# Editing a minibinder against a RelE/ParE family toxin

The target was a type II toxin-antitoxin system RelE/ParE family toxin from Chloroflexota.

Target sequence: MSYRVWIDPSAIAETKATPGNMRQLLKRAMKALATDPRPSDSKELDWPPERFQPRRVKIRNWRIIYAVDDADRWVWVLAVRKRPPYDYGDLAQLLRRIG

Starting binder: MSRKFKKILMDLMEKLLREAGLGDWIIMRTADEKKGLLTVITSKGDDTATLKVDKDNKIGISINIKSEREAERMAEVFLKHAKRYIELRAAQ

This is the structural model for those sequences.
Amino acid sequence: MSYRVWIDPSAIAETKATPGNMRQLLKRAMKALATDPRPSDSKELDWPPERFQPRRVKIRNWRIIYAVDDADRWVWVLAVRKRPPYDYGDLAQLLRRIG
Amino acid sequence: MSRKFKKILMDLMEKLLREAGLGDWIIMRTADEKKGLLTVITSKGDDTATLKVDKDNKIGISINIKSEREAERMAEVFLKHAKRYIELRAAQ
């Protein structure tokens, strides 16, 4: 059963700001999270065990920062960041955007 | 927008899709409260559809679905969802 995907408005804005054809690649990756919220090229982020499990998936030099809620089948897309230099230092702030 | 209201909107879309026989379609959505813009994207394989509702209650629908039958059902789902969203937003 697929996951329900909610994309934070700031992640939309960040996606639109990416160069070249990255916007299409990032949109495709977000869609794919609905059917597989834990793809092989993703990683769990360092966070206490909670209902919302933060993760990231790599698309070239970019990362989609998202959280998975298996109980209600949500994927919460929180940010799109270029790495380097992004270091995940704002993860608590991103997670608060879920509401 | 609260997580509770986001859940109401997503549960409604999922229910409407299921009732229309489109329960296997993927739902992606966002809402920008500052711009007053609701966006819903539904997809299955290469088929996709987009609903937008702006702050003035203008409804934009884009359907790229091969099956005429599924396209008609999706348009009905989007109109029902848009009407309910407008009602729920007005009641806030």

None of these binders was made or tested, so all structures and outcomes are computed predictions.

## The first helix and the pairing strand

Trial 1 was K6D/I26L. Binder K6, on the first helix, lay against target W6 and W76 and hydrogen-bonded to the target R97 backbone, while binder I26 touched target A34. Predicted binding deteriorated sharply versus the starting design, which remained the incumbent. The variant could not be placed reliably. A short, acidic aspartate probably suits the tryptophans poorly, though neither edit was isolated.

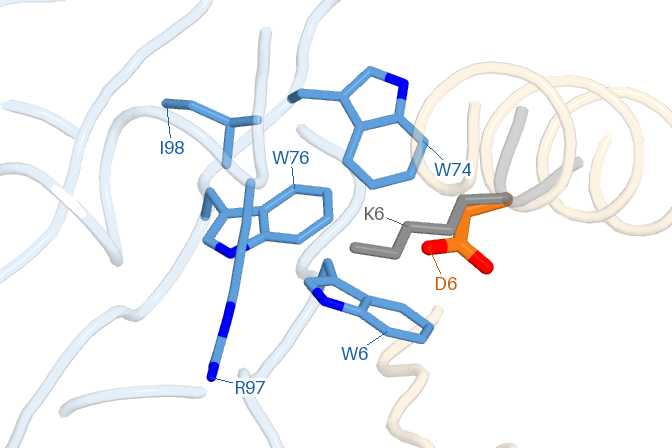
K6D near target W6, W76 and R97, with the old side chain gray, the new one orange and target residues blue. The close-ups each come from a single predicted structure, whose polar contacts are dashed; the text counts only contacts that most of the models share.

Trial 2, I26H/T30Y, changed the binder strand that paired with the target. Binder I26 touched target A34, and binder T30 contacted target I7 and I12, hydrogen-bonding to the I7 backbone. The predicted effect on binding was strongly negative. No dependable pose emerged, perhaps because the two rings fitted badly along the strand.

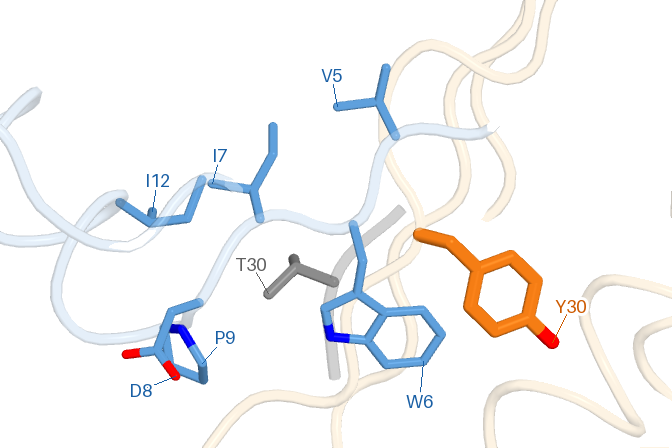
T30Y near target I7 and I12, with the variant overlaid on the earlier design's pose.

Trial 3 was D11N/M28S/T30L/A31G. Binder D11 formed a salt bridge with target R4, and the three strand residues covered target V5, K31, I7, I12 and W6. With these edits present, the hold was expected to loosen greatly. The binding geometry became uncertain, plausibly from losing a charge pair and nonpolar surface together.

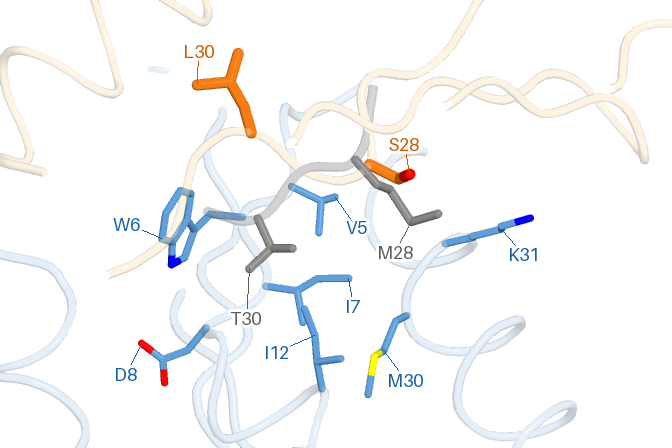
M28S and T30L near target V5, I7, I12 and K31.

Trial 4 was I27W/G45E. The backbones of binder I27 and G45 hydrogen-bonded to target V5 and K31, respectively. For this variant, modelled binding deteriorated. Both bonds disappeared, and the new tryptophan leaned on target R4. The larger side chains may have shifted the strand and loop.

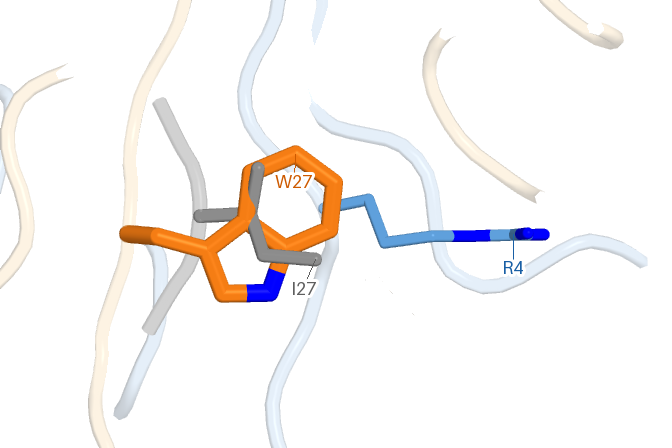
I27W beside target R4.

Trial 5, K6Q/I27V, replaced the lysine touching target W6, W76 and R97 and the isoleucine paired with target V5. The predicted hold loosened greatly. Glutamine kept the tryptophan contacts without the hydrogen bond, and valine only grazed target V5. Binder M1, R3 and E14 also lost contacts, suggesting a wider shift of the helix.

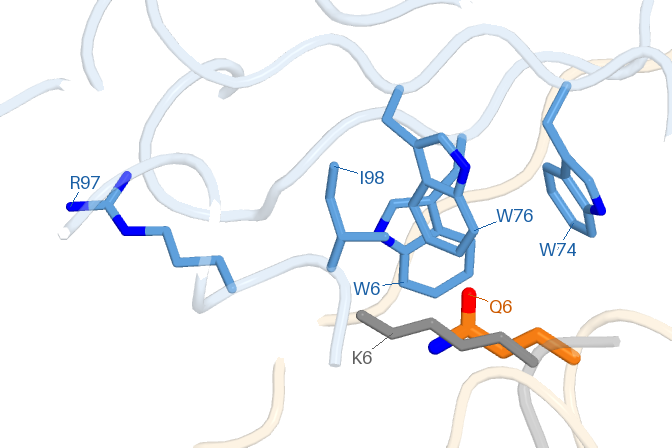
K6Q near target W6, W76 and R97.

Trial 6 was R3S/M28V/R29V/S43M. Binder R3 touched target F52, W76 and G99; binder M28 and R29 ran along target V5 to I7; and binder M28 and, faintly, S43 met target K31. Computed binding fell far below the incumbent's. The strand stayed paired and the new methionine met target K31, but serine retained only target G99. Losing arginine's reach may have contributed.

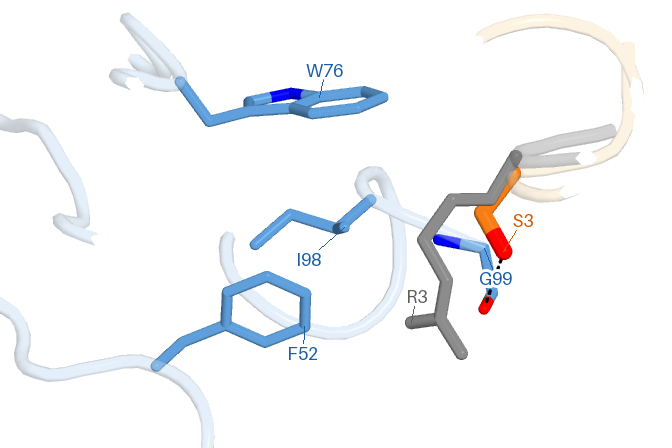
R3S near target F52, W76 and G99.

## Around the target's tryptophans

Trial 7 was K6R/K7I. Binder K6 contacted target W6, W76 and R97, while binder K7 touched target W74 near the like-charged target R4. The predicted effect was negative. Arginine added a hydrogen bond to the target I98 backbone, and isoleucine removed the charge conflict while keeping target W74. Binder D32 left target P9, but the contacts hardly explained the result.

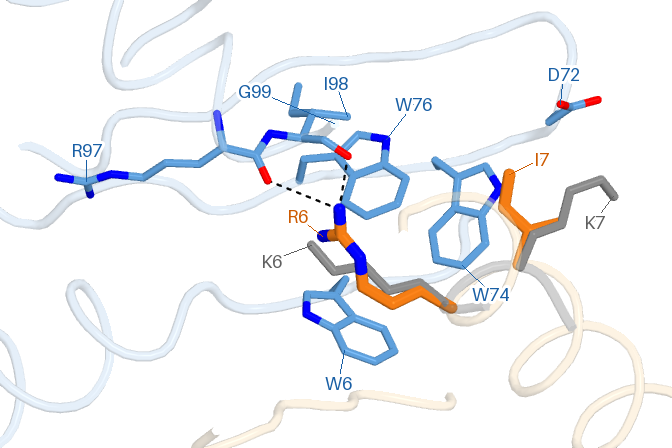
K6R and K7I near target W6, W74, W76 and I98.

Trial 8, K6I/T30F, replaced the residues hydrogen-bonded to the backbones of target R97 and I7. Given these edits, the hold was expected to loosen. Isoleucine touched target W6, W74 and W76, and phenylalanine met target I7 and I12, but both bonds vanished and binder R3 lost contacts. Extra hydrophobic surface apparently did not compensate.

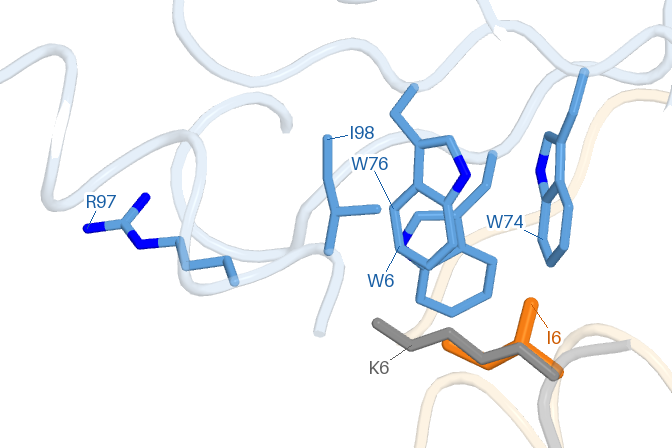
K6I near target W6, W74 and W76.

Trial 9 was I26Y/R29W. Binder I26 touched target A34, while binder R29 paired with target V5 and I7 and rested against target W6. For this variant, predicted binding deteriorated greatly. Tryptophan preserved the arginine's contacts, whereas tyrosine moved to target S2 and T35. The rings may have been too bulky for these strand positions.

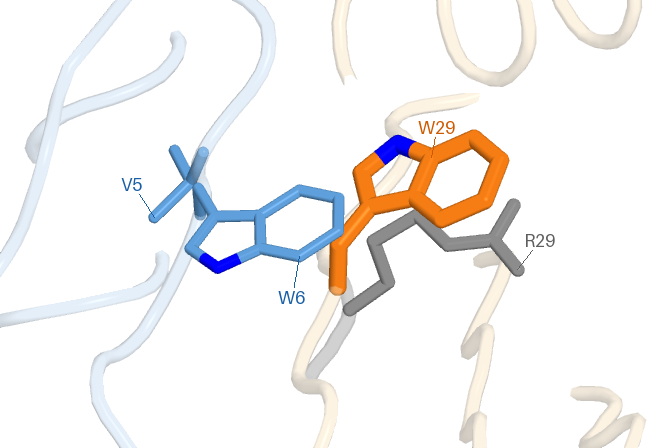
R29W beside target V5 and W6.

Trial 10 was M1K/L9S/I26L/I27K. Binder M1 and, marginally, L9 touched target W6, while binder I26 and I27 met target A34 and V5. The modelled hold loosened drastically, with no convincing placement. Making three nonpolar residues polar may have disturbed the binder's own packing.

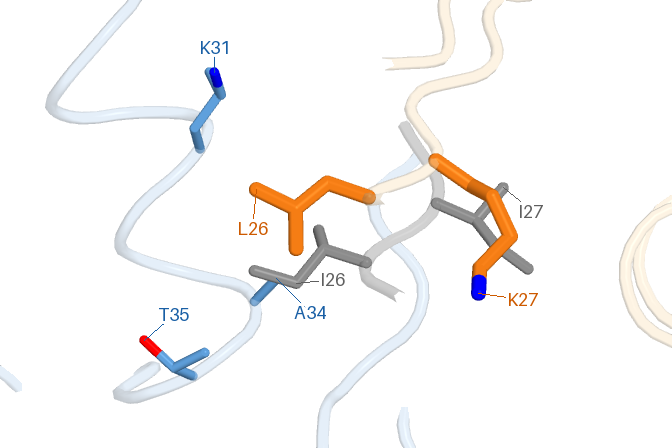
I26L and I27K with target K31, A34 and T35.

## The strand and positions behind the interface

Trial 11 was E14P/I26W/A31L/D32P. Binder E14 formed salt bridges with target R4 and R73, and the other three touched target A34, W6 and P9, respectively. Predicted binding dropped steeply versus the incumbent, leaving the pose unresolved. Proline cannot form those bridges and may have distorted the helix, though any of the edits could have contributed.

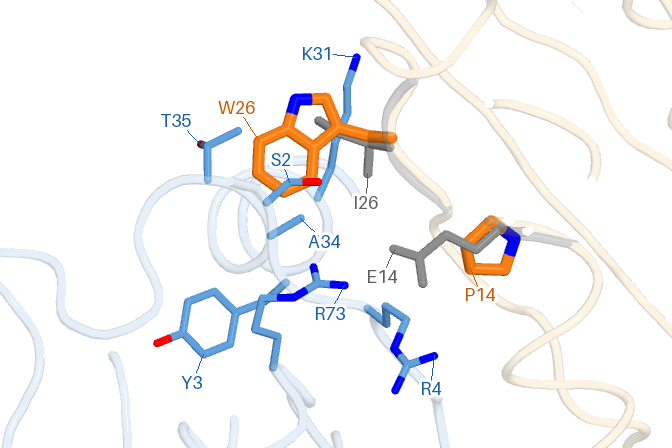
I26W and E14P near target R4, A34 and R73, with the variant overlaid on the earlier design's pose.

Trial 12 was T30S/T50I/K52T/F78L. Only binder T30 had steady target contacts, with I7 and I12. The predicted effect on binding was positive, and all four edits passed into the new incumbent. Serine kept those contacts, including the hydrogen bond, and binder M28 reached target M30. A smaller hydroxyl side chain may have seated the strand better, but the three edits outside the interface could equally have been responsible.

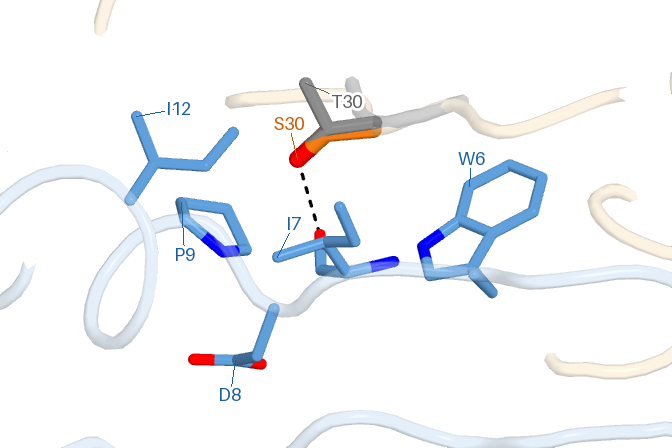
T30S near target I7 and I12.

Trial 13 was M1F/L9M/I27R/A31G. Binder M1 touched target W6, which binder L9 and A31 only brushed, and binder I27 paired with target V5. With these edits in place, the hold was expected to weaken severely. No trustworthy complex emerged. Glycine's flexibility and the added charge may have unsettled the strand.

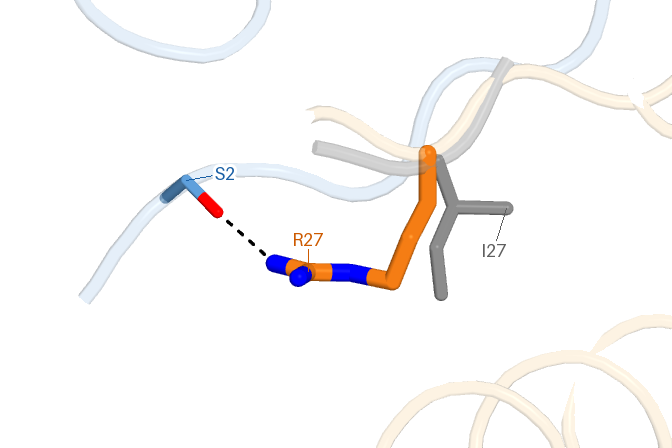
I27R beside target S2.

Trial 14 was M13I/R29I. Binder M13 had no persistent target contact, while binder R29 paired with target V5 and I7 and lay against target W6. For this variant, predicted binding improved greatly, and both edits joined the incumbent. Neither position changed partners, so the contacts did not explain the gain. Isoleucine favors strands and may have suited the tryptophan's face, or M13I may have improved internal packing.

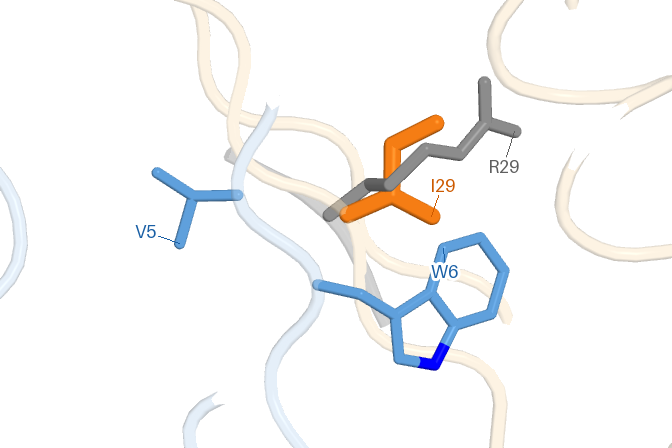
R29I beside target V5 and W6.

## Across the helix and strand

Trial 15 was R3K/L9I/I27P/A31H. Binder R3 touched target F52, W76 and G99, binder I27 paired with target V5, and binder A31 and, faintly, L9 met target W6. The predicted hold was essentially unchanged, so the incumbent stayed. Lysine traded the aromatic contacts for salt bridges with target D69 and D72, and isoleucine settled against target W6. These gains may have offset the hydrogen bonds lost at binder positions 6 and 27.

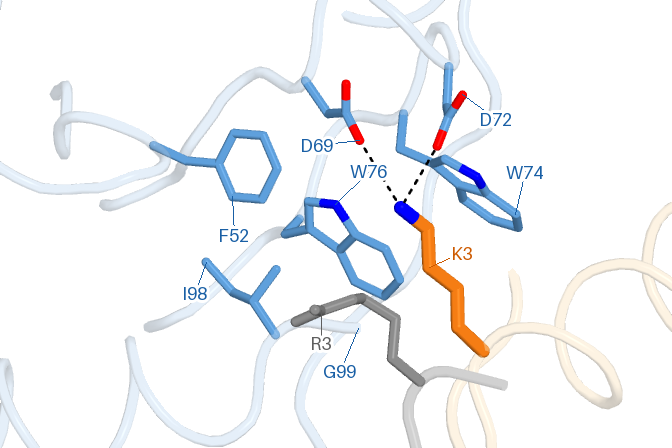
R3K near target F52, D69, D72 and G99.

Trial 16 was M10L/I26Y/I29G/S30A. Binder M10 touched target R4 and W74, binder I26 touched target K31, A34 and T35, and binder I29 and S30 lay along target V5 to I7 and I12. Computed binding deteriorated sharply versus the incumbent. Leucine gained target W6, and tyrosine exchanged target K31 for S2. Glycine stayed paired but lost target W6, and alanine lost the hydrogen bond to target I7, suggesting that backbone pairing alone was insufficient.

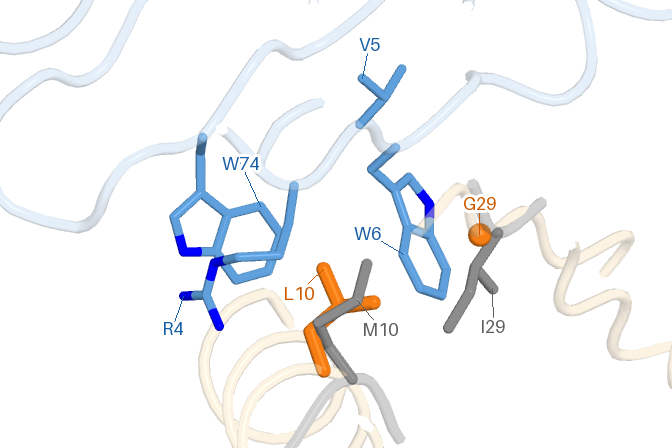
M10L and I29G near target R4, V5, W6 and W74.

Trial 17 was M1Y/M10L/S30M/D32K. In order, the old residues touched target W6; R4 and W74; I7 and I12; and P9. The predicted effect was negative. Leucine added contacts, but tyrosine only skimmed target W6, methionine lost the bond to target I7, and lysine sat near target K16. The missing hydroxyl and charge repulsion were both plausible costs.

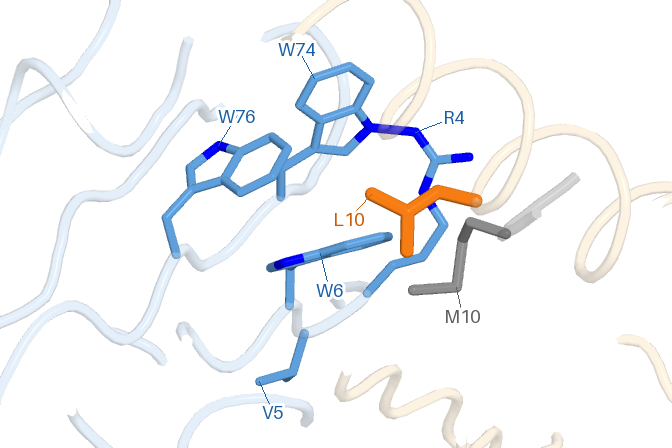
M10L near target R4, W6 and W74.

Trial 18 was K6R/I13L/I26V/A31V. Binder K6 contacted target W6, W76, R97 and I98; binder I26 spanned target K31, A34 and T35; binder A31 touched target W6; and binder I13 had no steady target partner. With these edits, the hold was expected to loosen greatly. Binder positions 6 and 31 kept their contacts, but binder V26 reached only target A34. Reduced coverage there, or altered packing within the binder, may have been responsible.

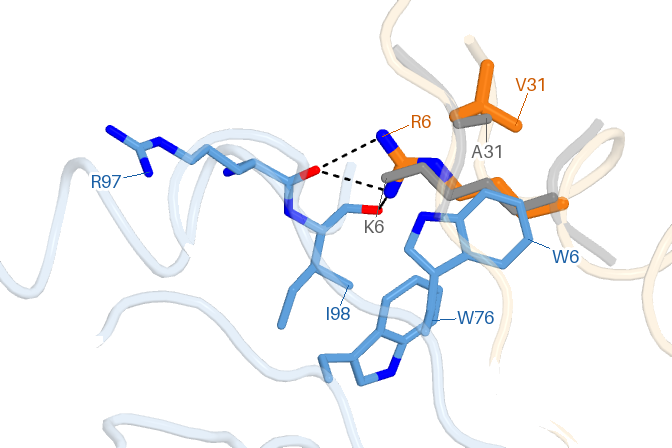
K6R and A31V near target W6, W76, R97 and I98.

Trial 19 was R3Q/K6R/M10E/M28F. The three helix residues covered target W6, F52, W74 and W76, while binder M28 touched target V5, I7 and K31. For this variant, predicted binding deteriorated greatly, and no reliable arrangement was found. Placing a carboxylate against target W74 or a rigid ring at binder position 28 may have been costly.

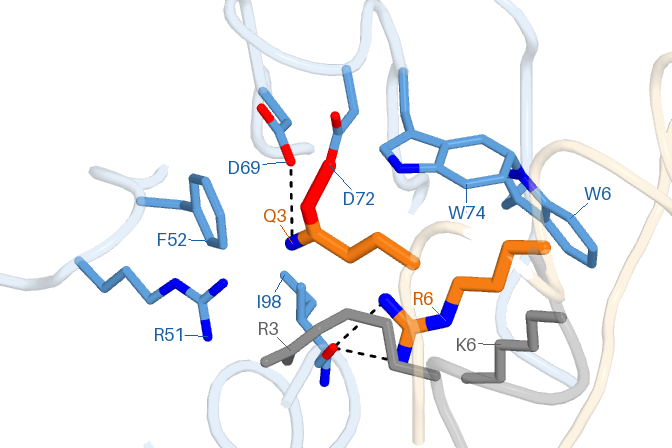
K6R and R3Q near target W6, F52, W74 and I98.

## What the target wants from a binder

The best design carried M13I/R29I/T30S/T50I/K52T/F78L, from trials 12 and 14, and was predicted to bind far better than the start.

Final binder: MSRKFKKILMDLIEKLLREAGLGDWIIMISADEKKGLLTVITSKGDDTAILTVDKDNKIGISINIKSEREAERMAEVLLKHAKRYIELRAAQ

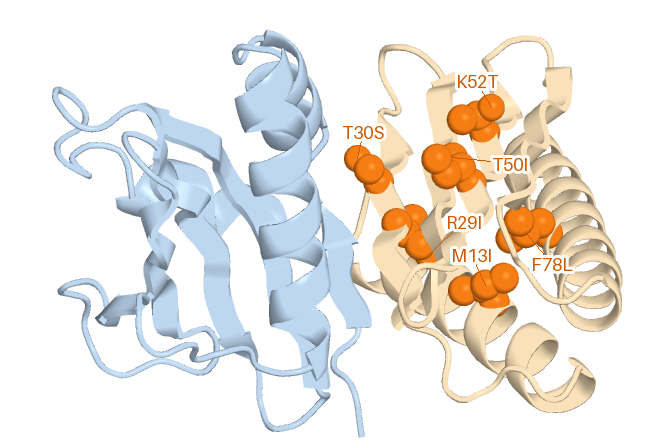
The final complex, with the target pale blue, the binder pale orange and side chains that differ from the start as orange spheres.

The predictions favored a binder strand paired with target V5 and I7, carrying nonpolar I26, M28 and I29, a small A31, and a small hydroxyl side chain at position 30 that bonded to the target I7 backbone. On the helix, they favored long side chains at binder R3, K6, K7 and M10 across the target's aromatic patch of W6, F52, W74 and W76, with acidic binder D11 and E14 facing target R4.

They argued against aromatics at binder position 26, bulk at 30, glycine in the strand, a positive charge at 32, and replacing binder K6, even with arginine. Added contacts alone did not ensure better predicted binding, and both improvements preserved the existing backbone pairing while also changing residues outside the interface. Because every trial combined edits, each preference at a single position remains an inference.